# Binder design against a Legionella RNA 2',3'-cyclic phosphodiesterase

Target, possibly a single domain of the enzyme: MKPMRVFFALAMPKSTQRLLAEILASAQRYIPAAEAHWVPKENLHITLQFIPEVHINDLPQLIENVRSSLTNLSSFYLELKGMEFFPTPTHPRIISLAVGPSDCLTQLSAAIGQGIKASNYPVETRAFRGHLTLGRLRRVHQSFSLEQIKIPLIPRIWIDVIHLFESRSGKEHSNYIPLAHLELNKN

Starting minibinder: IRLIGDTDLPHVKKLVSKFPDAEAVEAKKTPKRINVQIDMKDGDIWLFLLRLDGSEAVDPVLVPN

Predicted complex (target, then binder):
């Protein structure tokens, strides 16, 4: 029985996916296909915590521990911001949207991390920096800027639920299998 | 049906009886909980965490094929 790759994330509503598809289409018209491998709109998400190897029998307790750690966290409005090279413009790996509010997202990631630790799994020690991956860069040298890509107005998104996904390898893209959803408190 | 571990426990037998299409069951009793994995013929996997009295300690998890 092989271990599972899982992650806790904010999923995008369908209305937001349609707007993000407009950004992807605009980027693909401007950026040659040799430069980037783009994420399909249905796979767009914001990762909050990742566990590279979970034993399947640990899943029920892991989910409950994380749910318990979320008990005191409130729902909030998510903001999708401008395109950026991530992690840095000088050493980019991906093209992403910046996301906020940073304090809400950091608190959420840390609370999920407490549930992961309570389940005897390690948590990333580097500071959390939320982002929404649009595509991965194929080349080391970049010959384009992101400023020419038009970003439509994206209304802020009410976040009241966190998802747990399994990441499985697919033919062209990863397949994300929903395992659970965990509710935040209503204000 | 393959049976591995603590599958003779009454609460495990009762749970497994609800899954006629199970092809394998693995169970492990700990001091506080009973872990039960049920592998279905279609490749789905059900995961249960029971209290010692047989009640569900947490919601069960379905891992689809």
């Amino acid at each position: 029985m092989k271990p599972m790759r899982v992650f806790f994330a904010l999923a995008m509503p369908k209305s937001t996916q349609r707007l993000l598809a407009e950004i992807l289409a605009s980027a693909q018209r401007y950026i040659p296909a040799a430069e980037a491998h783009w994420v399909p709109k249905e796979n767009l998400h914001i990762t909050l915590q990742f566990i590279p190897e979970v034993h399947i029998n640990d899943l029920p307790q892991l989910i409950e521990n994380v749910r318990s750690s979320l008990t005191n966290l409130s729902s909030f409005y998510l903001e999708l911001k401008g395109m950026e090279f991530f992690p840095t413009p000088t050493h980019p790996r991906i093209i992403s949207l910046a996301v906020g509010p940073s304090d809400c997202l950091t608190q959420l990631s840390a609370a999920i991390g407490q549930g992961i630790k309570a389940s005897n799994y390690p948590v990333e020690t580097r500071a959390f920096r939320g982002h929404l991956t649009l595509g991965r860069l194929r080349r080391v040298h970049q010959s384009f800027s992101l400023e020419q890509i038009k970003i439509p107005l994206i209304p802020r998104i009410w976040i009241d639920v966190i998802h747990l996904f399994e990441s499985r390898s697919g033919k062209e893209h990863s397949n994300y299998i929903p395992l659970a959803h965990l509710e935040l408190n209503k204000n | 049906i393959r049976l591995i571990g603590d599958t003779d426990l009454p609460h495990v037998k009762k749970l497994v009886s609800k899954f006629p299409d199970a092809e394998a069951v693995e169970a492990k009793k700990t001091p506080k909980r009973i872990n039960v994995q049920i592998d279905m013929k279609d490749g789905d996997i059900w995961l249960f965490l029971l209290r010692l009295d047989g009640s569900e300690a947490v919601d069960p998890v379905l891992v689809p094929n």

All structures and changes in binding described here were computed, and none was measured experimentally.

## Round 1: N35->L and I45->F

On the binder's third strand, N35 grazed target N57, and on its fourth, I45 packed against target I56. Replacing both brought a large decrease in predicted affinity. No reliable pose emerged. Phenylalanine may have been too bulky beside I56, but the two replacements could not be judged separately.

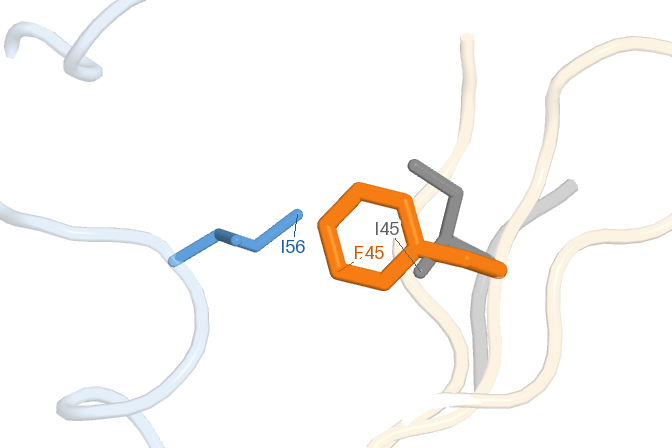
I45->F overlaid on the earlier pose near target I56, with the old side chain gray, the new one orange and the target blue. In every panel, a dashed line is a polar contact in that particular model; the description keeps to bonds found in a majority of the models.

## Round 2: V58->E

The binder's loop residue V58 rested against P60 and E64 on a target helix. With glutamate there, predicted affinity decreased sharply, and the binder could not be placed with confidence. The replacement probably spoiled a nonpolar contact while putting a negative charge beside the acidic E64.

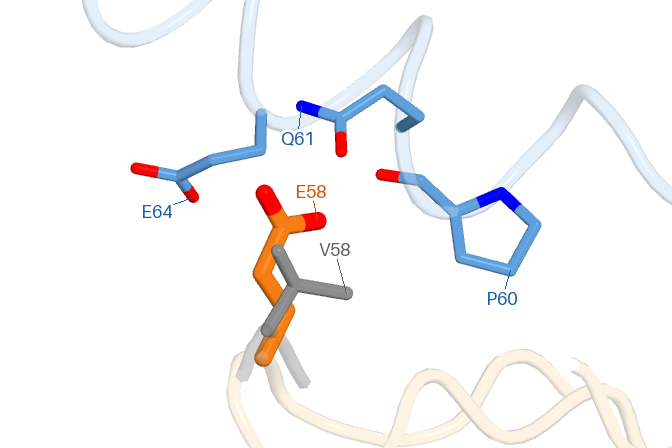
V58->E overlaid on the earlier pose, with target P60, Q61 and E64.

## Round 3: D44->N

D44, on the binder's fourth strand, had no stable contact with the target. Predicted affinity increased with asparagine, and this variant became the working design. N44 made no stable contact either, so any benefit of removing the charge was presumably indirect.

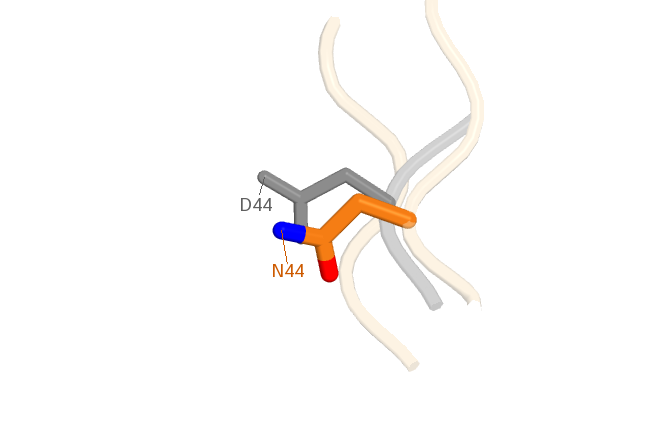
D44->N, with no target residue close enough to show.

## Round 4: Q37->R and V58->M

Binder Q37, on the third strand, brushed target I56 and N57, while V58 lay against target P60 and E64. Together, the replacements greatly decreased predicted affinity and left the pose uncertain. A long, flexible methionine may have fitted the helix less well than valine, though this round could not clear the arginine.

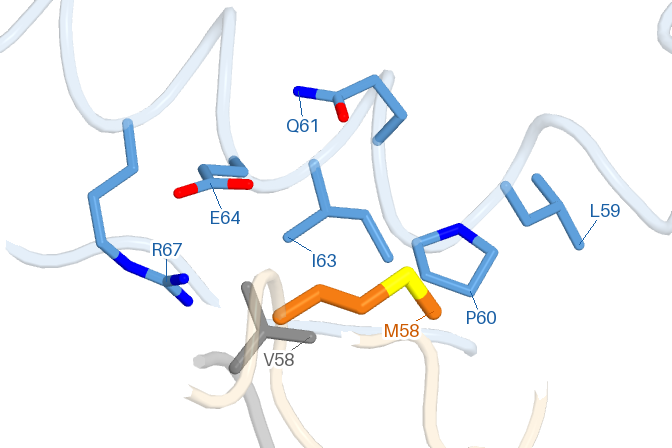
V58->M overlaid on the earlier pose, with target residues including P60, I63 and E64.

## Round 5: V58->G and N65->H

Binder V58 covered target P60 and E64, and the terminal N65 made a backbone hydrogen bond to target R168. A steep decrease in predicted affinity followed, again without a dependable pose. Glycine has no side chain to pack and loosens a loop, making it a plausible cause, although histidine may have contributed.

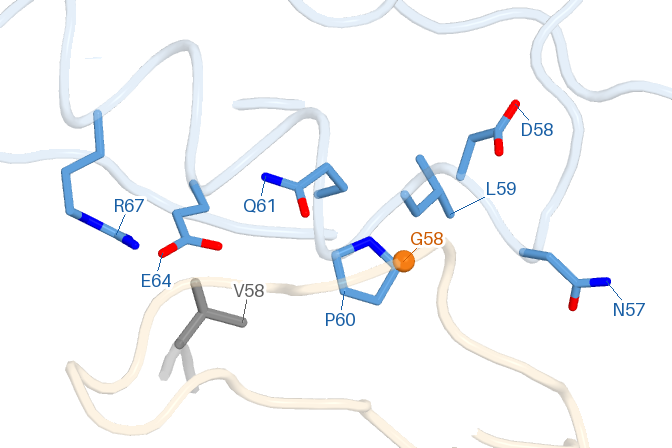
V58->G overlaid on the earlier pose, with target residues including P60, Q61 and E64.

## Round 6: I4->T and E56->L

Neither I4, on the binder's first strand, nor its loop residue E56 touched the target consistently. Predicted affinity increased greatly, and both replacements entered the working design. The new side chains also lacked steady contacts, but binder A57 gained a backbone hydrogen bond to target R67. Leucine may have repositioned the neighboring loop, although its effect was not separated from threonine's.

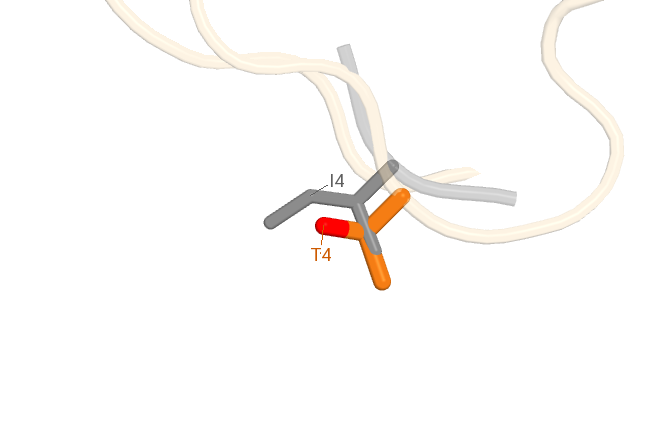
I4->T, with no target residue within drawing range.

## Round 7: F48->M

F48, on the binder's fourth strand, only skimmed target P60. Methionine left predicted affinity essentially unchanged and was not kept. It made the same marginal contact, suggesting that the aromatic ring mattered little to the interface.

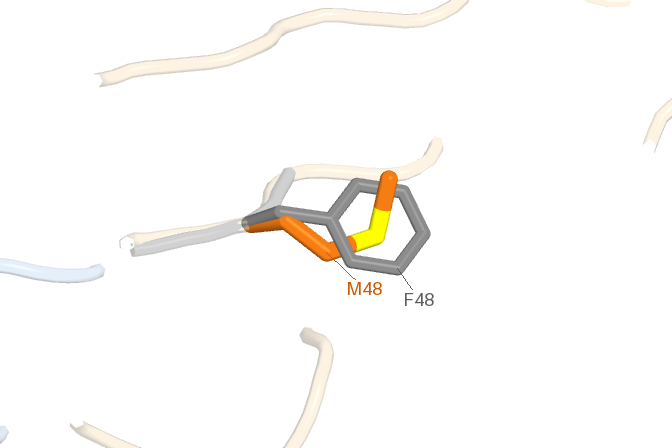
F48->M, with no target residue near enough to draw.

## Round 8: S55->T

The binder's loop residue S55 had no lasting target contact. Predicted affinity held steady with threonine, so serine stayed. T55 did not engage the target either, and its extra methyl group apparently had nothing there to pack against.

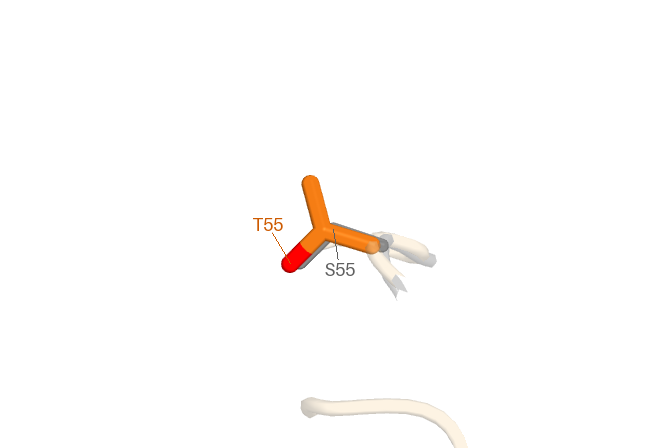
S55->T, with no target residue close enough to appear.

## Round 9: R33->L and A57->P

On the binder's third strand, R33 formed a salt bridge with target E64, while the backbone of loop residue A57 hydrogen-bonded to target R67. The pair of replacements decreased predicted affinity substantially. L33 merely brushed target Q61, and P57 packed against E64. Binder V61 reached target L179, but V58 left target P60. Both polar links had gone, and either loss could have mattered: leucine carries no charge, and proline restricts the backbone.

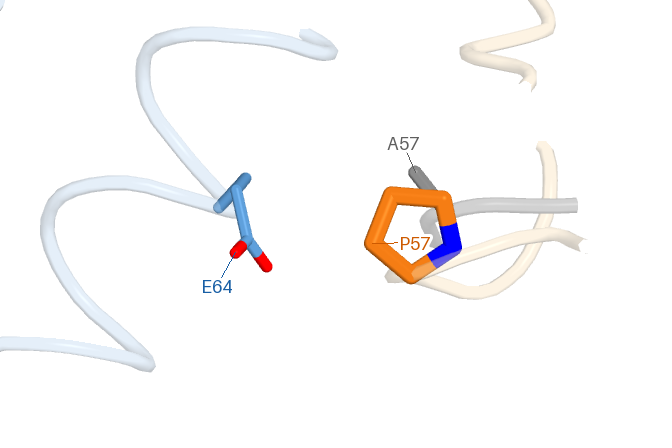
A57->P beside target E64.

## Round 10: P64->R

Near the binder's C terminus, P64 packed against target I177 and made a backbone hydrogen bond to target R168. Arginine produced no appreciable change in predicted affinity and was set aside. The hydrogen bond survived, while the I177 contact disappeared, as did that between binder V63 and target I56. The backbone probably mattered more here than the side chain.

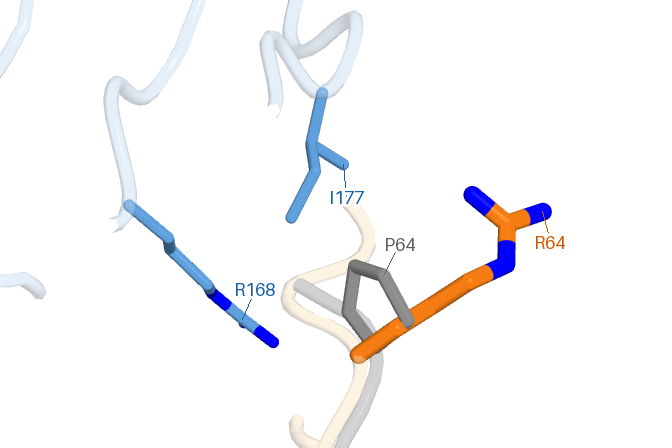
P64->R with target R168 and I177.

## Round 11: R33->E

This replacement reversed the charge of binder R33, the salt-bridge partner of target E64. Predicted affinity decreased heavily, and no trustworthy pose remained. Repulsion between the glutamates was a likely cause. Together with round 9, this pointed to a preference for positive charge here.

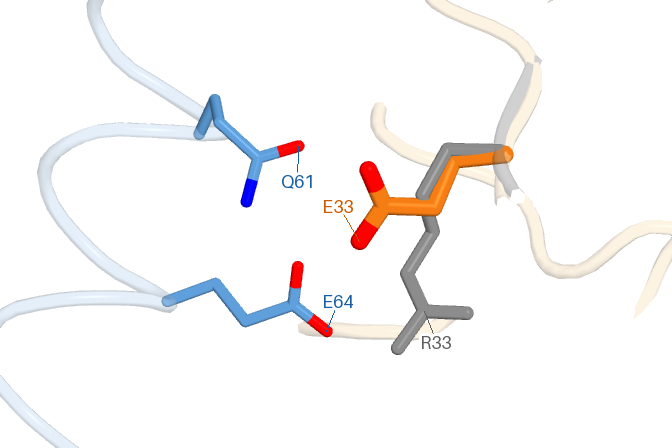
R33->E overlaid on the earlier pose, with target Q61 and E64.

## Round 12: N44->D and L56->E

Binder N44 and L56, neither in steady contact with the target, were returned to their starting acids. The result was a large decrease in predicted affinity. The acids made no stable contacts, but the interface shifted. Binder R33 lost its salt bridge, and L49 left target P60 and E64. Binder V61 picked up target P60 and I63, and V63 picked up L179. Since T4 was still present, it apparently could not sustain the earlier gains alone.

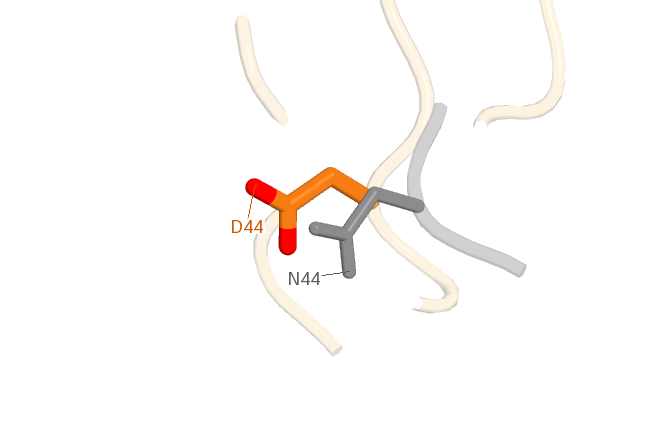
N44->D, with no target residue near enough to show.

## Round 13: I45->L

Binder I45, which packed against target I56, was exchanged for its isomer. Predicted affinity decreased by a wide margin. L45 still met I56, and binder V61 gained target L179, but the bond from binder A57 to target R67 was lost. Isoleucine's β-branched shape, well suited to strands, may have seated the binder in a way that leucine could not.

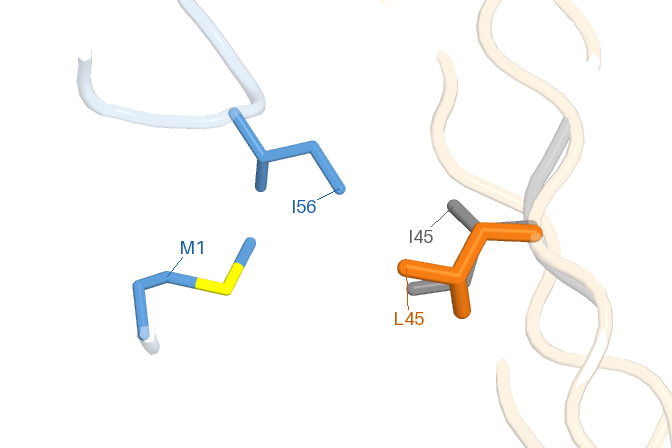
I45->L with target M1 and I56.

## Round 14: Q37->R

Binder Q37 made only glancing contact with target M1, I56 and N57. Arginine, now tried alone, increased predicted affinity and joined the working design. R37 hydrogen-bonded to N57, as did E26 on the binder's second strand. The longer side chain probably brought a donor within reach of the asparagine. This cast suspicion on V58->M in round 4, although the background had since changed.

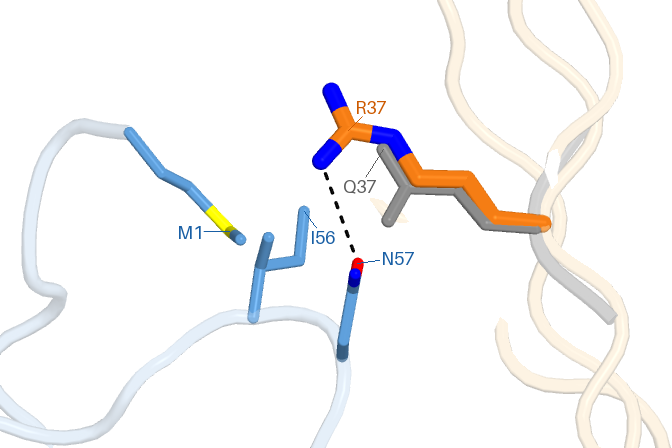
Q37->R with target M1, I56 and N57.

## Round 15: E26->Q and V58->Y

Binder E26 hydrogen-bonded to target N57, and V58 packed against target P60, I63 and E64. With both replaced, predicted affinity decreased. Q26 only grazed N57. Y58 kept valine's partners, reached target R67 and hydrogen-bonded to the backbone of P60, while binder R33 gained packing against E64. However, binder A57 lost its bond to R67, and L49 lost target Q61. The large ring may have displaced the loop, though Q26 could have shared responsibility.

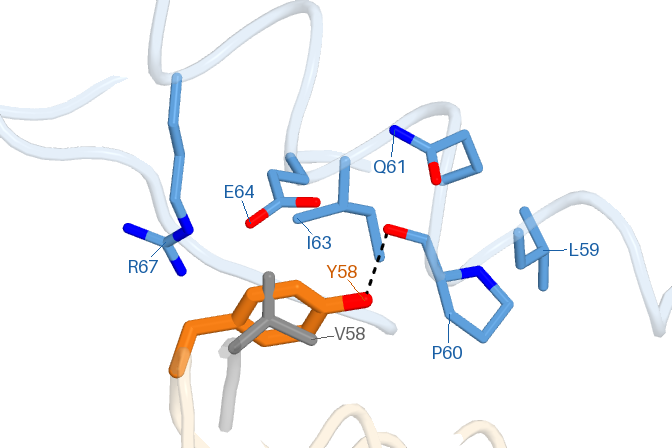
V58->Y with target residues including P60, I63, E64 and R67.

## Round 16: L62->V

L62, on the binder's fifth strand, lightly touched target P178 and L179. Predicted affinity was about the same with valine, which was not adopted. V62 grazed only L179, suggesting a peripheral position that tolerated a smaller side chain.

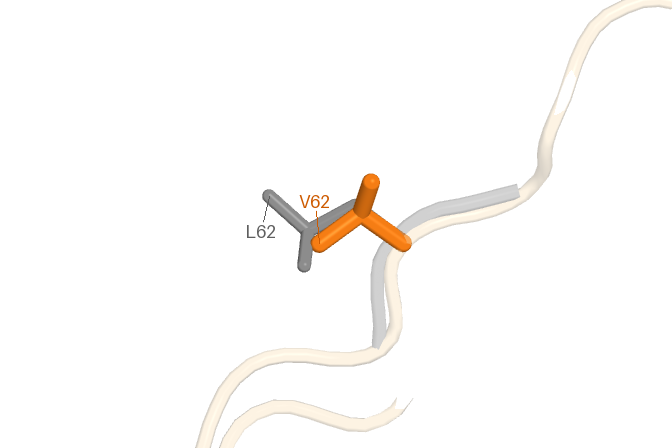
L62->V, with no target residue close enough to draw.

## Round 17: E26->T

Binder E26, hydrogen-bonded to target N57, was shortened to threonine. There was no clear change in predicted affinity, and glutamate was retained. T26 had no steady target contact, so the bond appeared dispensable. That made V58->Y the likelier cause of the decrease in round 15.

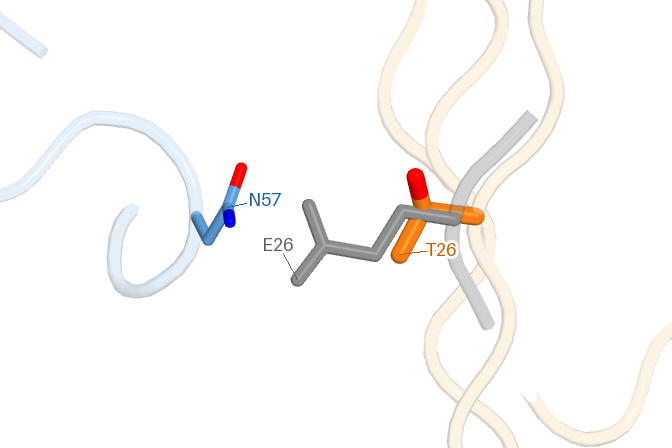
E26->T near target N57.

## The final design

The best design overall came from round 14 and carried I4->T, Q37->R, D44->N and E56->L. Its interface was modelled confidently, and its predicted affinity was far above that of the start.

Final sequence: IRLTGDTDLPHVKKLVSKFPDAEAVEAKKTPKRINVRIDMKDGNIWLFLLRLDGSLAVDPVLVPN

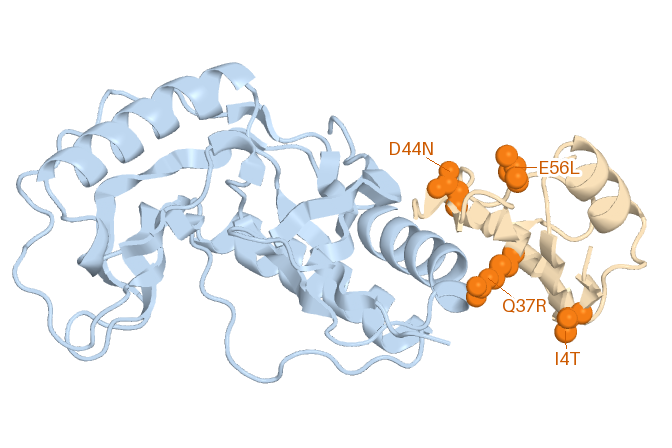
The final complex, with the target pale blue, the binder pale orange and side chains that differ from the start as orange spheres.

## What the target wants from a binder

The predictions favored compact aliphatic side chains against the target's helical surface from I56 to E64. Binder I45, L47, L49 and V58 supplied this packing, and V63 met target M4 and I56. Shape appeared important: even leucine fared poorly at binder position 45, and every variant that replaced V58 had lower predicted affinity, although only glutamate was tried alone. L47, L49 and V63 were never varied.

Around that patch, the predictions favored arginine at binder position 33 to pair with target E64, and at 37 to hydrogen-bond to target N57. Backbone hydrogen bonds linked binder A57 to target R67, and binder P64 and N65 to target R168. The R67 bond appeared with the largest gain and vanished in several weaker variants, so it seems worth preserving.

The models argued against acids at binder positions 33 and 58, and against restoring the acidic pair at 44 and 56, even though those two made no steady target contact. Binder positions 26, 48, 55, 62 and 64 each tolerated the replacement tried alone there, without a predicted gain.